# Designing a minibinder against a PepSY-like protein

The target is a putative beta-lactamase-inhibitor-like, PepSY-like domain-containing protein from Muribaculaceae.

Target sequence: MKLSYSIPAFLFTMAAIAVAMPSCDSNEHNDPYTPSRVDAAFNDALKEQFPDAQNVKWERNSEYRVAEFNKNGVGYDVWFDKTTAWAMTEMDYGKDIFLVPDNAVTAAFPKGEYGTWTIDDITHYKQKASEFYVFEVEKAGSADMDVFYTTDGTMIKAIPSDTAPDILPTTSIL

Starting binder sequence: SEEVQKRLEEELKEVIVATRNFYFLNQGNLSEEKKEELEILFKAIEQLLDEIEDYTVEELEQRKEIYKAQLRKIQQ

Modelled complex:
């Protein structure tokens, strides 16, 4: 029997994610294009908000450039439009609600309709006009659900996970 | 058997949910020591669930009872 599990599953999961990500910060940009002044501007914009971001991978998503990196067990996706203006930040906590700062949402979730469900993922979204959390939850015999909380701890909707749209900087959850 | 393993998996999920919820429903009244113990217990159960196929039914039953007892101890 292995009674001494010194490696938490969350750290184990986050370490695996970090190892699998390409290490690309030494090249300024890791897309298939030659670096340019616009690409350097994206790095400057990122460093203004996240000066200690490390091992940043840049991806293109439609008209956006997205910086991906891990910090303190949290997965970050930071979205910039093509003018290098910040558009959205995603913070992925995985299954580990203990990585989420204690707040109205962490206090409300266990009291809510889905408080007894198993958490599969927690993502915190900051957009220009809104800020919210999405809990992906499961329970045997039920469809997986995406459950949306505003930052004051209000559950505003729950939808089947397989019907949930991608959340882009312009996506309204209302 | 596969049915017994699935039952134990669901019971372990109930324990991790109870552990998580006890922390967040009571965090204003928990000592720092109890907060740390609850987080450690949560992460131990999470790791077991991620690796559940590496364990026999007997090992899962023993682990389940150990974790339930630890949670009960923390709740006192």
């Amino acid at each position: 029997m292995k009674l001494s599990y010194s490696i938490p599953a969350f750290l184990f999961t986050m370490a695996a994610i970090a190892v699998a990500m390409p290490s690309c910060d030494s090249n300024e940009h890791n897309d298939p294009y030659t670096p340019s002044r616009v690409d350097a501007a994206f790095n400057d914009a990122l460093k203004e908000q996240f000066p200690d971001a490390q091992n940043v991978k840049w991806e293109r998503n439609s008209e956006y450039r997205v910086a991906e990196f891990n910090k303190n067990g949290v997965g970050y996706d930071v979205w910039f439009d093509k003018t290098t203006a910040w558009a959205m930040t995603e913070m992925d906590y995985g299954k580990d609600i203990f990585l989420v700062p204690d707040n109205a949402v962490t206090a409300a979730f266990p009291k809510g309709e889905y408080g007894t469900w198993t958490i599969d993922d927690i993502t915190h979204y900051k957009q220009k006009a809104s800020e919210f959390y999405v809990f992906e939850v499961e329970k045997a015999g039920s469809a997986d659900m995406d459950v949306f909380y505003t930052t004051d701890g209000t559950m505003i909707k729950a939808i089947p996970s397989d019907t949930a749209p991608d959340i882009l900087p312009t996506t309204s959850i209302l | 058997s596969e049915e017994v393993q699935k039952r134990l998996e669901e019971e372990l999920k109930e324990v991790i949910v109870a552990t998580r919820n006890f922390y967040f429903l009571n965090q204003g009244n928990l000592s720092e020591e109890k907060k740390e113990e609850l987080e450690i217990l949560f992460k131990a159960i999470e790791q077991l669930l991620d690796e559940i196929e590496d364990y026999t039914v007997e090992e899962l039953e023993q682990r389940k009872e150990i974790y339930k007892a630890q949670l009960r101890k923390i709740q006192q």

All structures and outcomes here come from computational prediction, and none from a laboratory measurement.

## Helix 1 and its surroundings

The first variant, Leu25Arg, is predicted to diminish binding sharply. In the starting design, Leu25 on the binder's first helix rests against the target's Pro110 and Lys111. With arginine there, the complex has no reliable pose. A likely explanation is that leucine suits the nonpolar proline ring and the hydrocarbon stretch of the lysine, whereas arginine brings a positive charge close to another one.

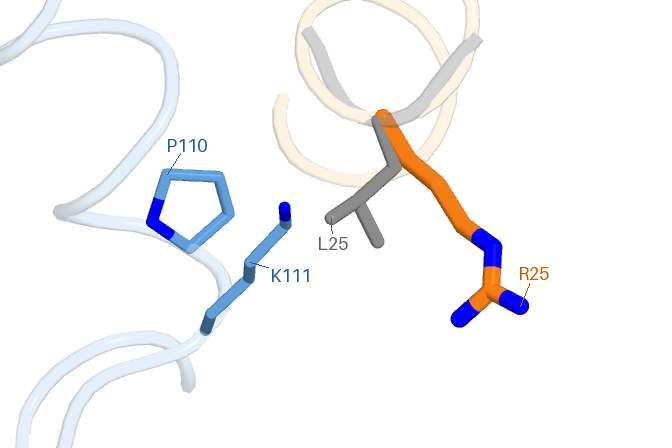
Leu25Arg overlaid on the earlier pose near the target's Pro110 and Lys111, with the old side chain in gray, the new one in orange and target residues in blue. The close-ups each come from a single predicted structure, whose polar contacts are dashed; a bond that most other predictions lack is treated as absent in the text.

Lys13Arg+Phe42Met also brings a large predicted loss of binding. Lys13 on helix 1 forms a salt bridge with the target's Glu138, and Phe42 on helix 2 lies against the target's Phe98. The variant cannot be placed with confidence. Arginine keeps the charge but changes its geometry, while methionine gives up an aromatic ring. Either or both could be responsible.

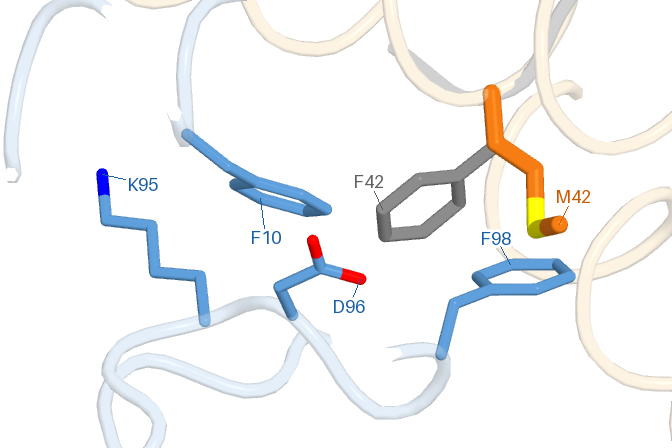
Phe42Met overlaid on the earlier pose, with the target's Phe10, Lys95, Asp96 and Phe98.

With Arg20Asn, predicted binding falls steeply. Arg20 does two jobs on helix 1: it packs against the target's Ile97 and Ile119, and it hydrogen-bonds to the backbone of Gly115 and Trp117. Asparagine can form hydrogen bonds too, but it is probably too short to cover the isoleucines and reach that backbone. No dependable pose emerges.

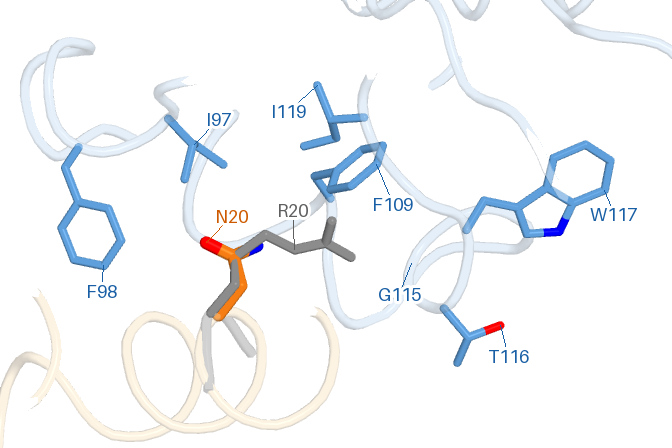
Arg20Asn overlaid on the earlier pose, with target residues including Ile97, Gly115, Trp117 and Ile119.

Val17Leu is predicted to weaken binding severely. The binder's Val17 touches the target's Thr116, and replacing it leaves the docking uncertain. Both side chains are hydrophobic, so shape is the likelier issue. Leucine reaches farther from the helix and may not fit where the compact valine does.

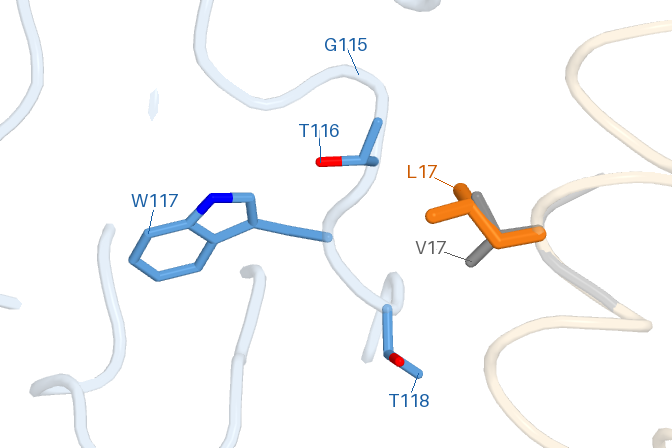
Val17Leu overlaid on the earlier pose, beside the target's Gly115, Thr116, Trp117 and Thr118.

For Asn21Gln, the prediction is much weaker binding. The binder's Asn21 nestles against the target's Pro110 and hydrogen-bonds to the backbone of Gly115. Glutamine carries the same amide on a slightly longer arm, yet it yields no trustworthy pose. A backbone partner has little freedom to adjust, so the amide may need to sit at just the distance asparagine provides.

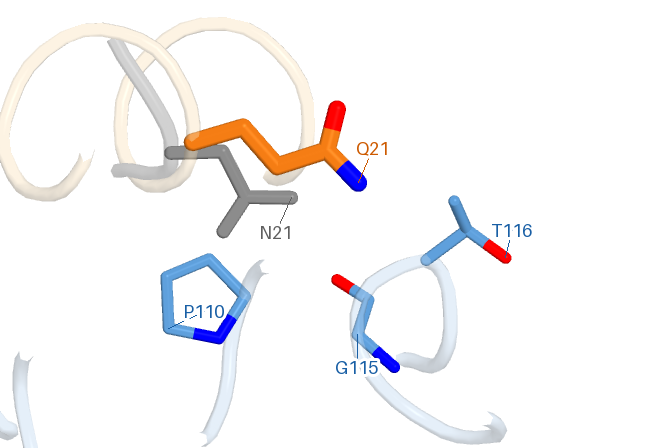
Asn21Gln overlaid on the earlier pose, near the target's Pro110, Gly115 and Thr116.

Arg20Pro is predicted to diminish binding heavily. The complex again cannot be placed reliably. Like asparagine, proline lacks the reach that lets arginine contact the target's isoleucines and the backbone around Gly115. It also has no backbone NH for the helix's own hydrogen bonding, so it may distort helix 1 as well.

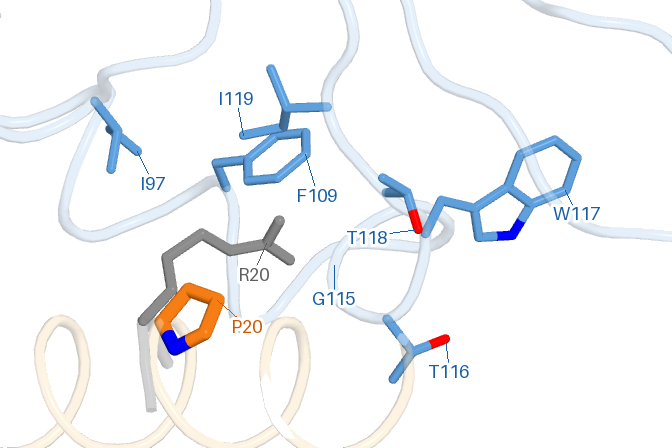
Arg20Pro overlaid on the earlier pose, with target residues including Ile97, Gly115, Trp117 and Ile119.

Gln5Arg is predicted to boost binding greatly, and this variant becomes the best design so far. Position 5 lies near the start of helix 1, where neither side chain makes a lasting contact with the target. The pose shifts, and the binder's Gln27 stops packing against the target's Asp102. These contact changes do not explain the gain.

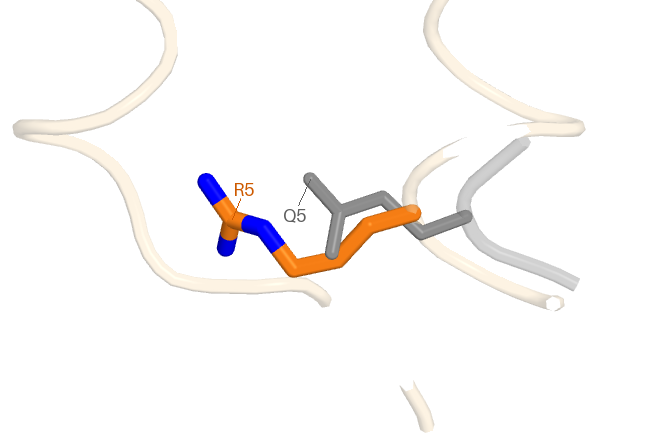
Gln5Arg on the binder, with no target residue close enough to be drawn.

## Around the target's Ile97 and Phe98

Added to the Arg5 design, Leu38Trp causes a large drop in predicted binding. Leu38 on helix 2 only grazes the target's Phe98, and the tryptophan variant has no convincing pose. The bulky indole may crowd the target or disturb the packing between the binder's helices. A light contact does not necessarily mean there is space to fill.

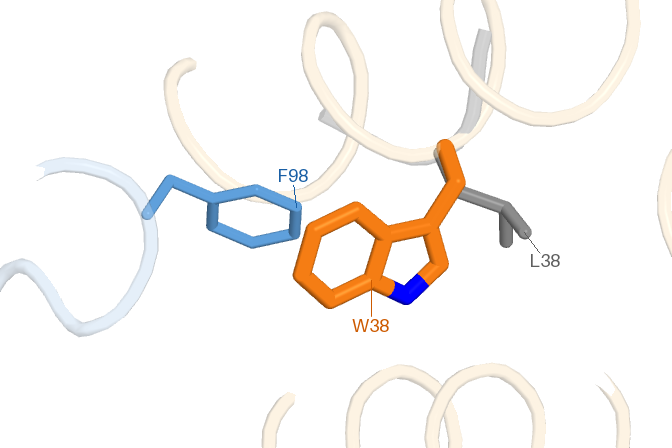
Leu38Trp overlaid on the earlier pose, next to the target's Phe98.

Tyr23Phe is predicted to boost binding and joins Arg5 in the best design so far. Tyr23 on helix 1 packs against the target's Phe98, while phenylalanine contacts both Phe98 and Ile97. Removing the hydroxyl plausibly lets the ring settle more comfortably on this hydrophobic patch.

The neighbors adjust too. The binder's Val17, Arg20 and Phe24 gain contacts with the target's Thr118, Phe109 and Pro110, respectively. Meanwhile, binder residues Phe24 and Phe42 lose touch with the target's Phe98 and Asp96, and the Lys13 salt bridge to Glu138 disappears.

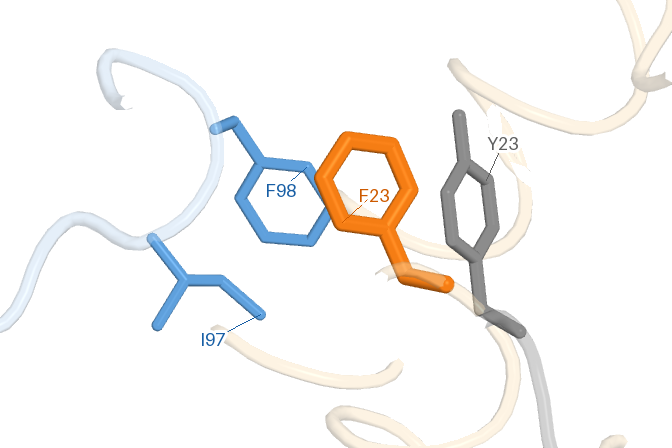
Tyr23Phe beside the target's Ile97 and Phe98.

Predicted binding declines with Phe24Met. Phe24 on helix 1 sits among the target's Ile97, Thr106 and Pro110. Methionine keeps these partners and adds Phe109, and the binder's Leu38 now packs against Phe98. However, the binder loses the contact of Arg20 with Phe109, that of Phe42 with Ile97, and the hydrogen bond from Gln27 to Thr106. A flexible chain may support this site less well than a broad, rigid ring, even when it touches more residues.

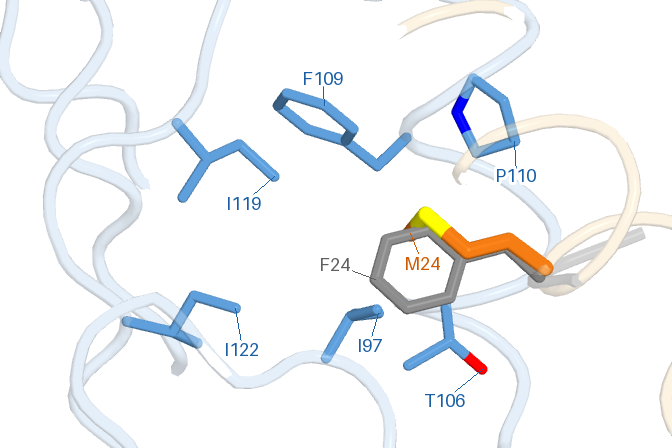
Phe24Met among the target's Ile97, Thr106, Phe109, Pro110, Ile119 and Ile122.

Phe24Ser+Glu39Asp is predicted to diminish binding drastically. No reliable pose remains. Small, polar serine would leave the hydrophobic site of Phe24 largely empty. On helix 2, Glu39 leans on the target's Phe98 and lies near the similarly charged Asp96, and aspartate shortens that side chain while keeping its charge. Losing the ring is a plausible cause, but this variant cannot separate the two effects.

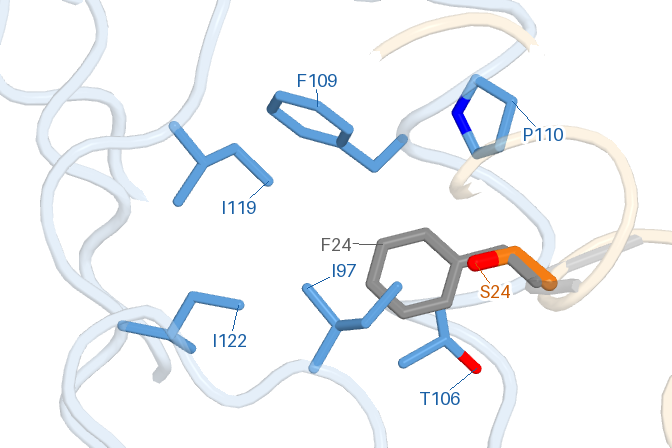
Phe24Ser overlaid on the earlier pose, among the target's Ile97, Thr106, Phe109, Pro110, Ile119 and Ile122.

Lys43Arg lowers predicted binding by a wide margin. Lys43 on helix 2 forms a salt bridge with the target's Asp96, but arginine finds no stable partner. The pose shifts, and the binder also loses the Gln27 hydrogen bond to Thr106 and the Glu46 contact with Lys95. Positive charge alone seems insufficient here, perhaps because arginine's wide, flat tip fits less well than lysine's small amine.

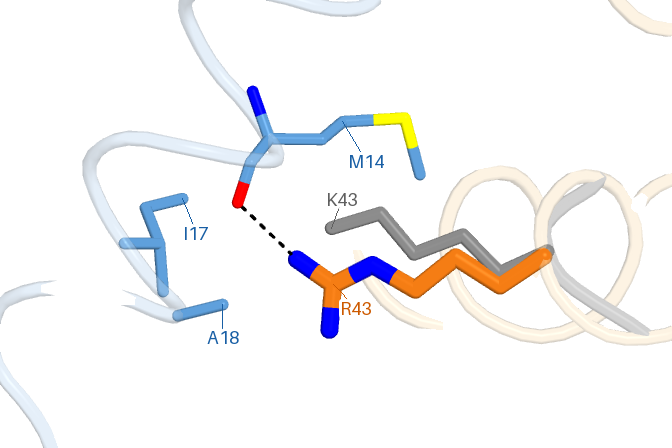
Lys43Arg with the old binder overlaid on the new pose, near the target's Met14, Ile17 and Ala18.

## The end of helix 1 and the target's hydrophobic surface

A large predicted loss of binding follows Asn21Ser. The binder's Asn21 still contacts the target's Pro110 and the Gly115 backbone in the best design so far, whereas the serine variant cannot be docked with confidence. Serine is shorter than asparagine and glutamine is longer. Together, the two results suggest that this position needs a polar group of quite specific reach.

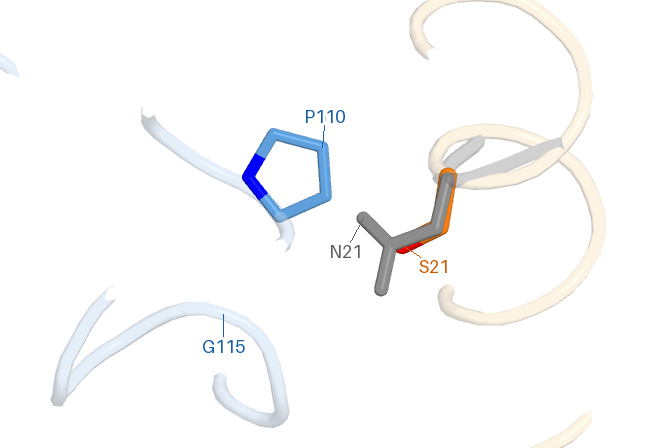
Asn21Ser overlaid on the earlier pose, near the target's Pro110 and Gly115.

Phe23Leu is predicted to leave binding far weaker. The binder's Phe23 covers the target's Ile97 and Phe98, and with leucine the pose becomes unreliable. Both tyrosine and phenylalanine support a complex at this position, which suggests that a flat aromatic ring matters beyond simple hydrophobicity.

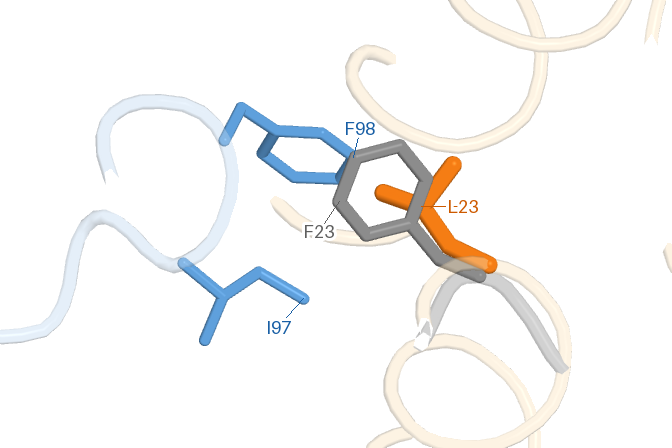
Phe23Leu overlaid on the earlier pose, beside the target's Ile97 and Phe98.

Phe24Trp+Phe42Tyr is predicted to boost binding, and both substitutions enter the best design so far. The binder's Trp24 keeps phenylalanine's contacts with the target's Ile97, Thr106 and Pro110 and extends to Val100, Phe109, Ile119 and Phe135. It also hydrogen-bonds to the Ile97 backbone. The indole seems well matched to this site, offering a large nonpolar face and an NH donor.

On helix 2, Tyr42 preserves the packing against the target's Ile97 and Phe98 and adds a hydrogen bond to the Lys95 backbone, which its hydroxyl makes possible. Salt bridges also appear from the binder's Lys13 to Glu138 and from its Asp50 to Lys95. Each new ring has a plausible benefit, but the gain can be credited only to the pair.

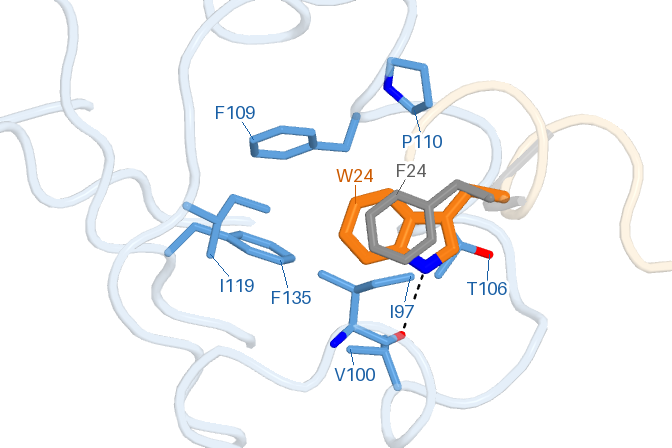
Phe24Trp among the target's Ile97, Val100, Thr106, Phe109, Pro110, Ile119 and Phe135.

## The charged rim

Glu39Lys leaves predicted binding about the same and is not carried forward. Lysine keeps the binder's contact with the target's Phe98 and removes the like-charge pairing with Asp96, though it forms no salt bridge. The sign of the charge appears to matter little here. Both side chains have a hydrocarbon stretch that can rest on the ring.

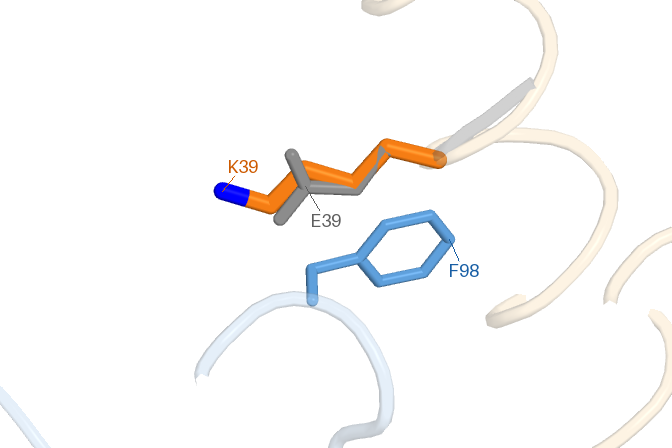
Glu39Lys next to the target's Phe98.

With Gly28Arg, predicted binding is essentially unchanged, so the glycine stays. Gly28, in the loop between the binder's helices, just brushes the target's Asp102. Arginine packs against that aspartate and forms a salt bridge with it. The new pairing may be offset by the cost of pulling charged groups from water and holding a flexible side chain still.

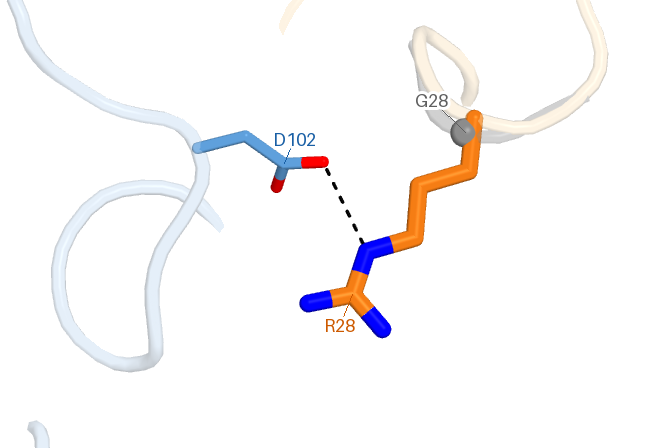
Gly28Arg beside the target's Asp102.

Lys13Asn makes no appreciable difference to predicted binding, and Lys13 is retained. Asparagine keeps the binder's contact with the target's Thr118 but gives up the salt bridge to Glu138. That bridge appears dispensable, consistent with its disappearance in the Tyr23Phe variant.

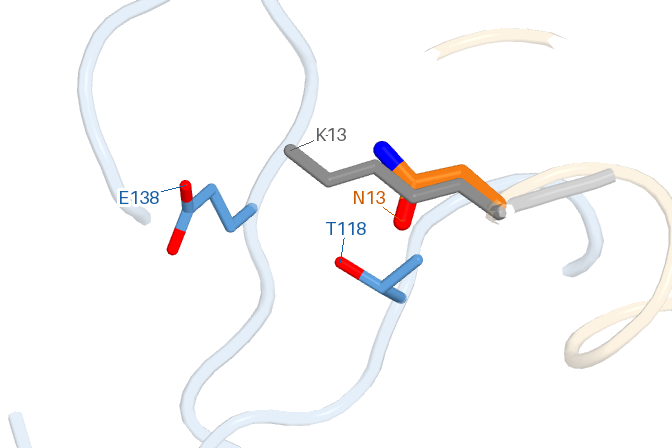
Lys13Asn near the target's Thr118 and Glu138.

## What this target wants from a binder

The best design overall is Gln5Arg+Tyr23Phe+Phe24Trp+Phe42Tyr. It has a confidently modelled interface and is predicted to bind far better than the starting design.

Final binder sequence: SEEVRKRLEEELKEVIVATRNFFWLNQGNLSEEKKEELEILYKAIEQLLDEIEDYTVEELEQRKEIYKAQLRKIQQ

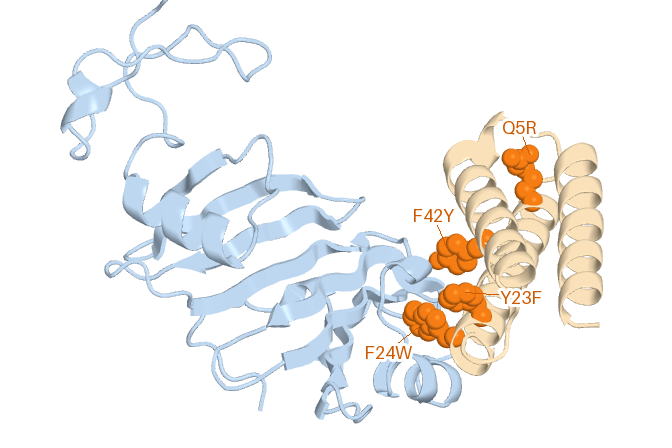
The final complex, with the target in pale blue, the binder in pale orange and the side chains that differ from the start as orange spheres.

The predictions favor aromatic side chains at the center of the interface. The binder's Phe23 lies against the target's Phe98. Trp24 and Tyr42, favored as a pair, combine packing with backbone hydrogen bonds: Trp24 in the site lined by Ile97, Val100, Thr106, Phe109, Pro110, Ile119 and Phe135, and Tyr42 beside Lys95, Ile97 and Phe98.

Around these rings, the predictions favor precise fits. Binder position 17 suits a compact valine against the target's Thr116 and Thr118. Position 20 calls for arginine's long reach to the Gly115 and Trp117 backbone, and position 21 for asparagine's short amide at Gly115. Position 25 suits a nonpolar leucine over Pro110 and Lys111, and position 43 a lysine facing Asp96. Arg5 is also strongly favored, though no direct contact accounts for it.

The predictions argue against giving up the rings at binder positions 23 and 24, shortening Arg20, placing a positive charge at 25 or putting tryptophan at 38. Even conservative swaps at 17, 21 and 43 are costly. The charge changes at 13, 28 and 39, each made alone, have little effect, so predicted binding appears to depend more on close packing and backbone hydrogen bonds than on extra salt bridges at the rim.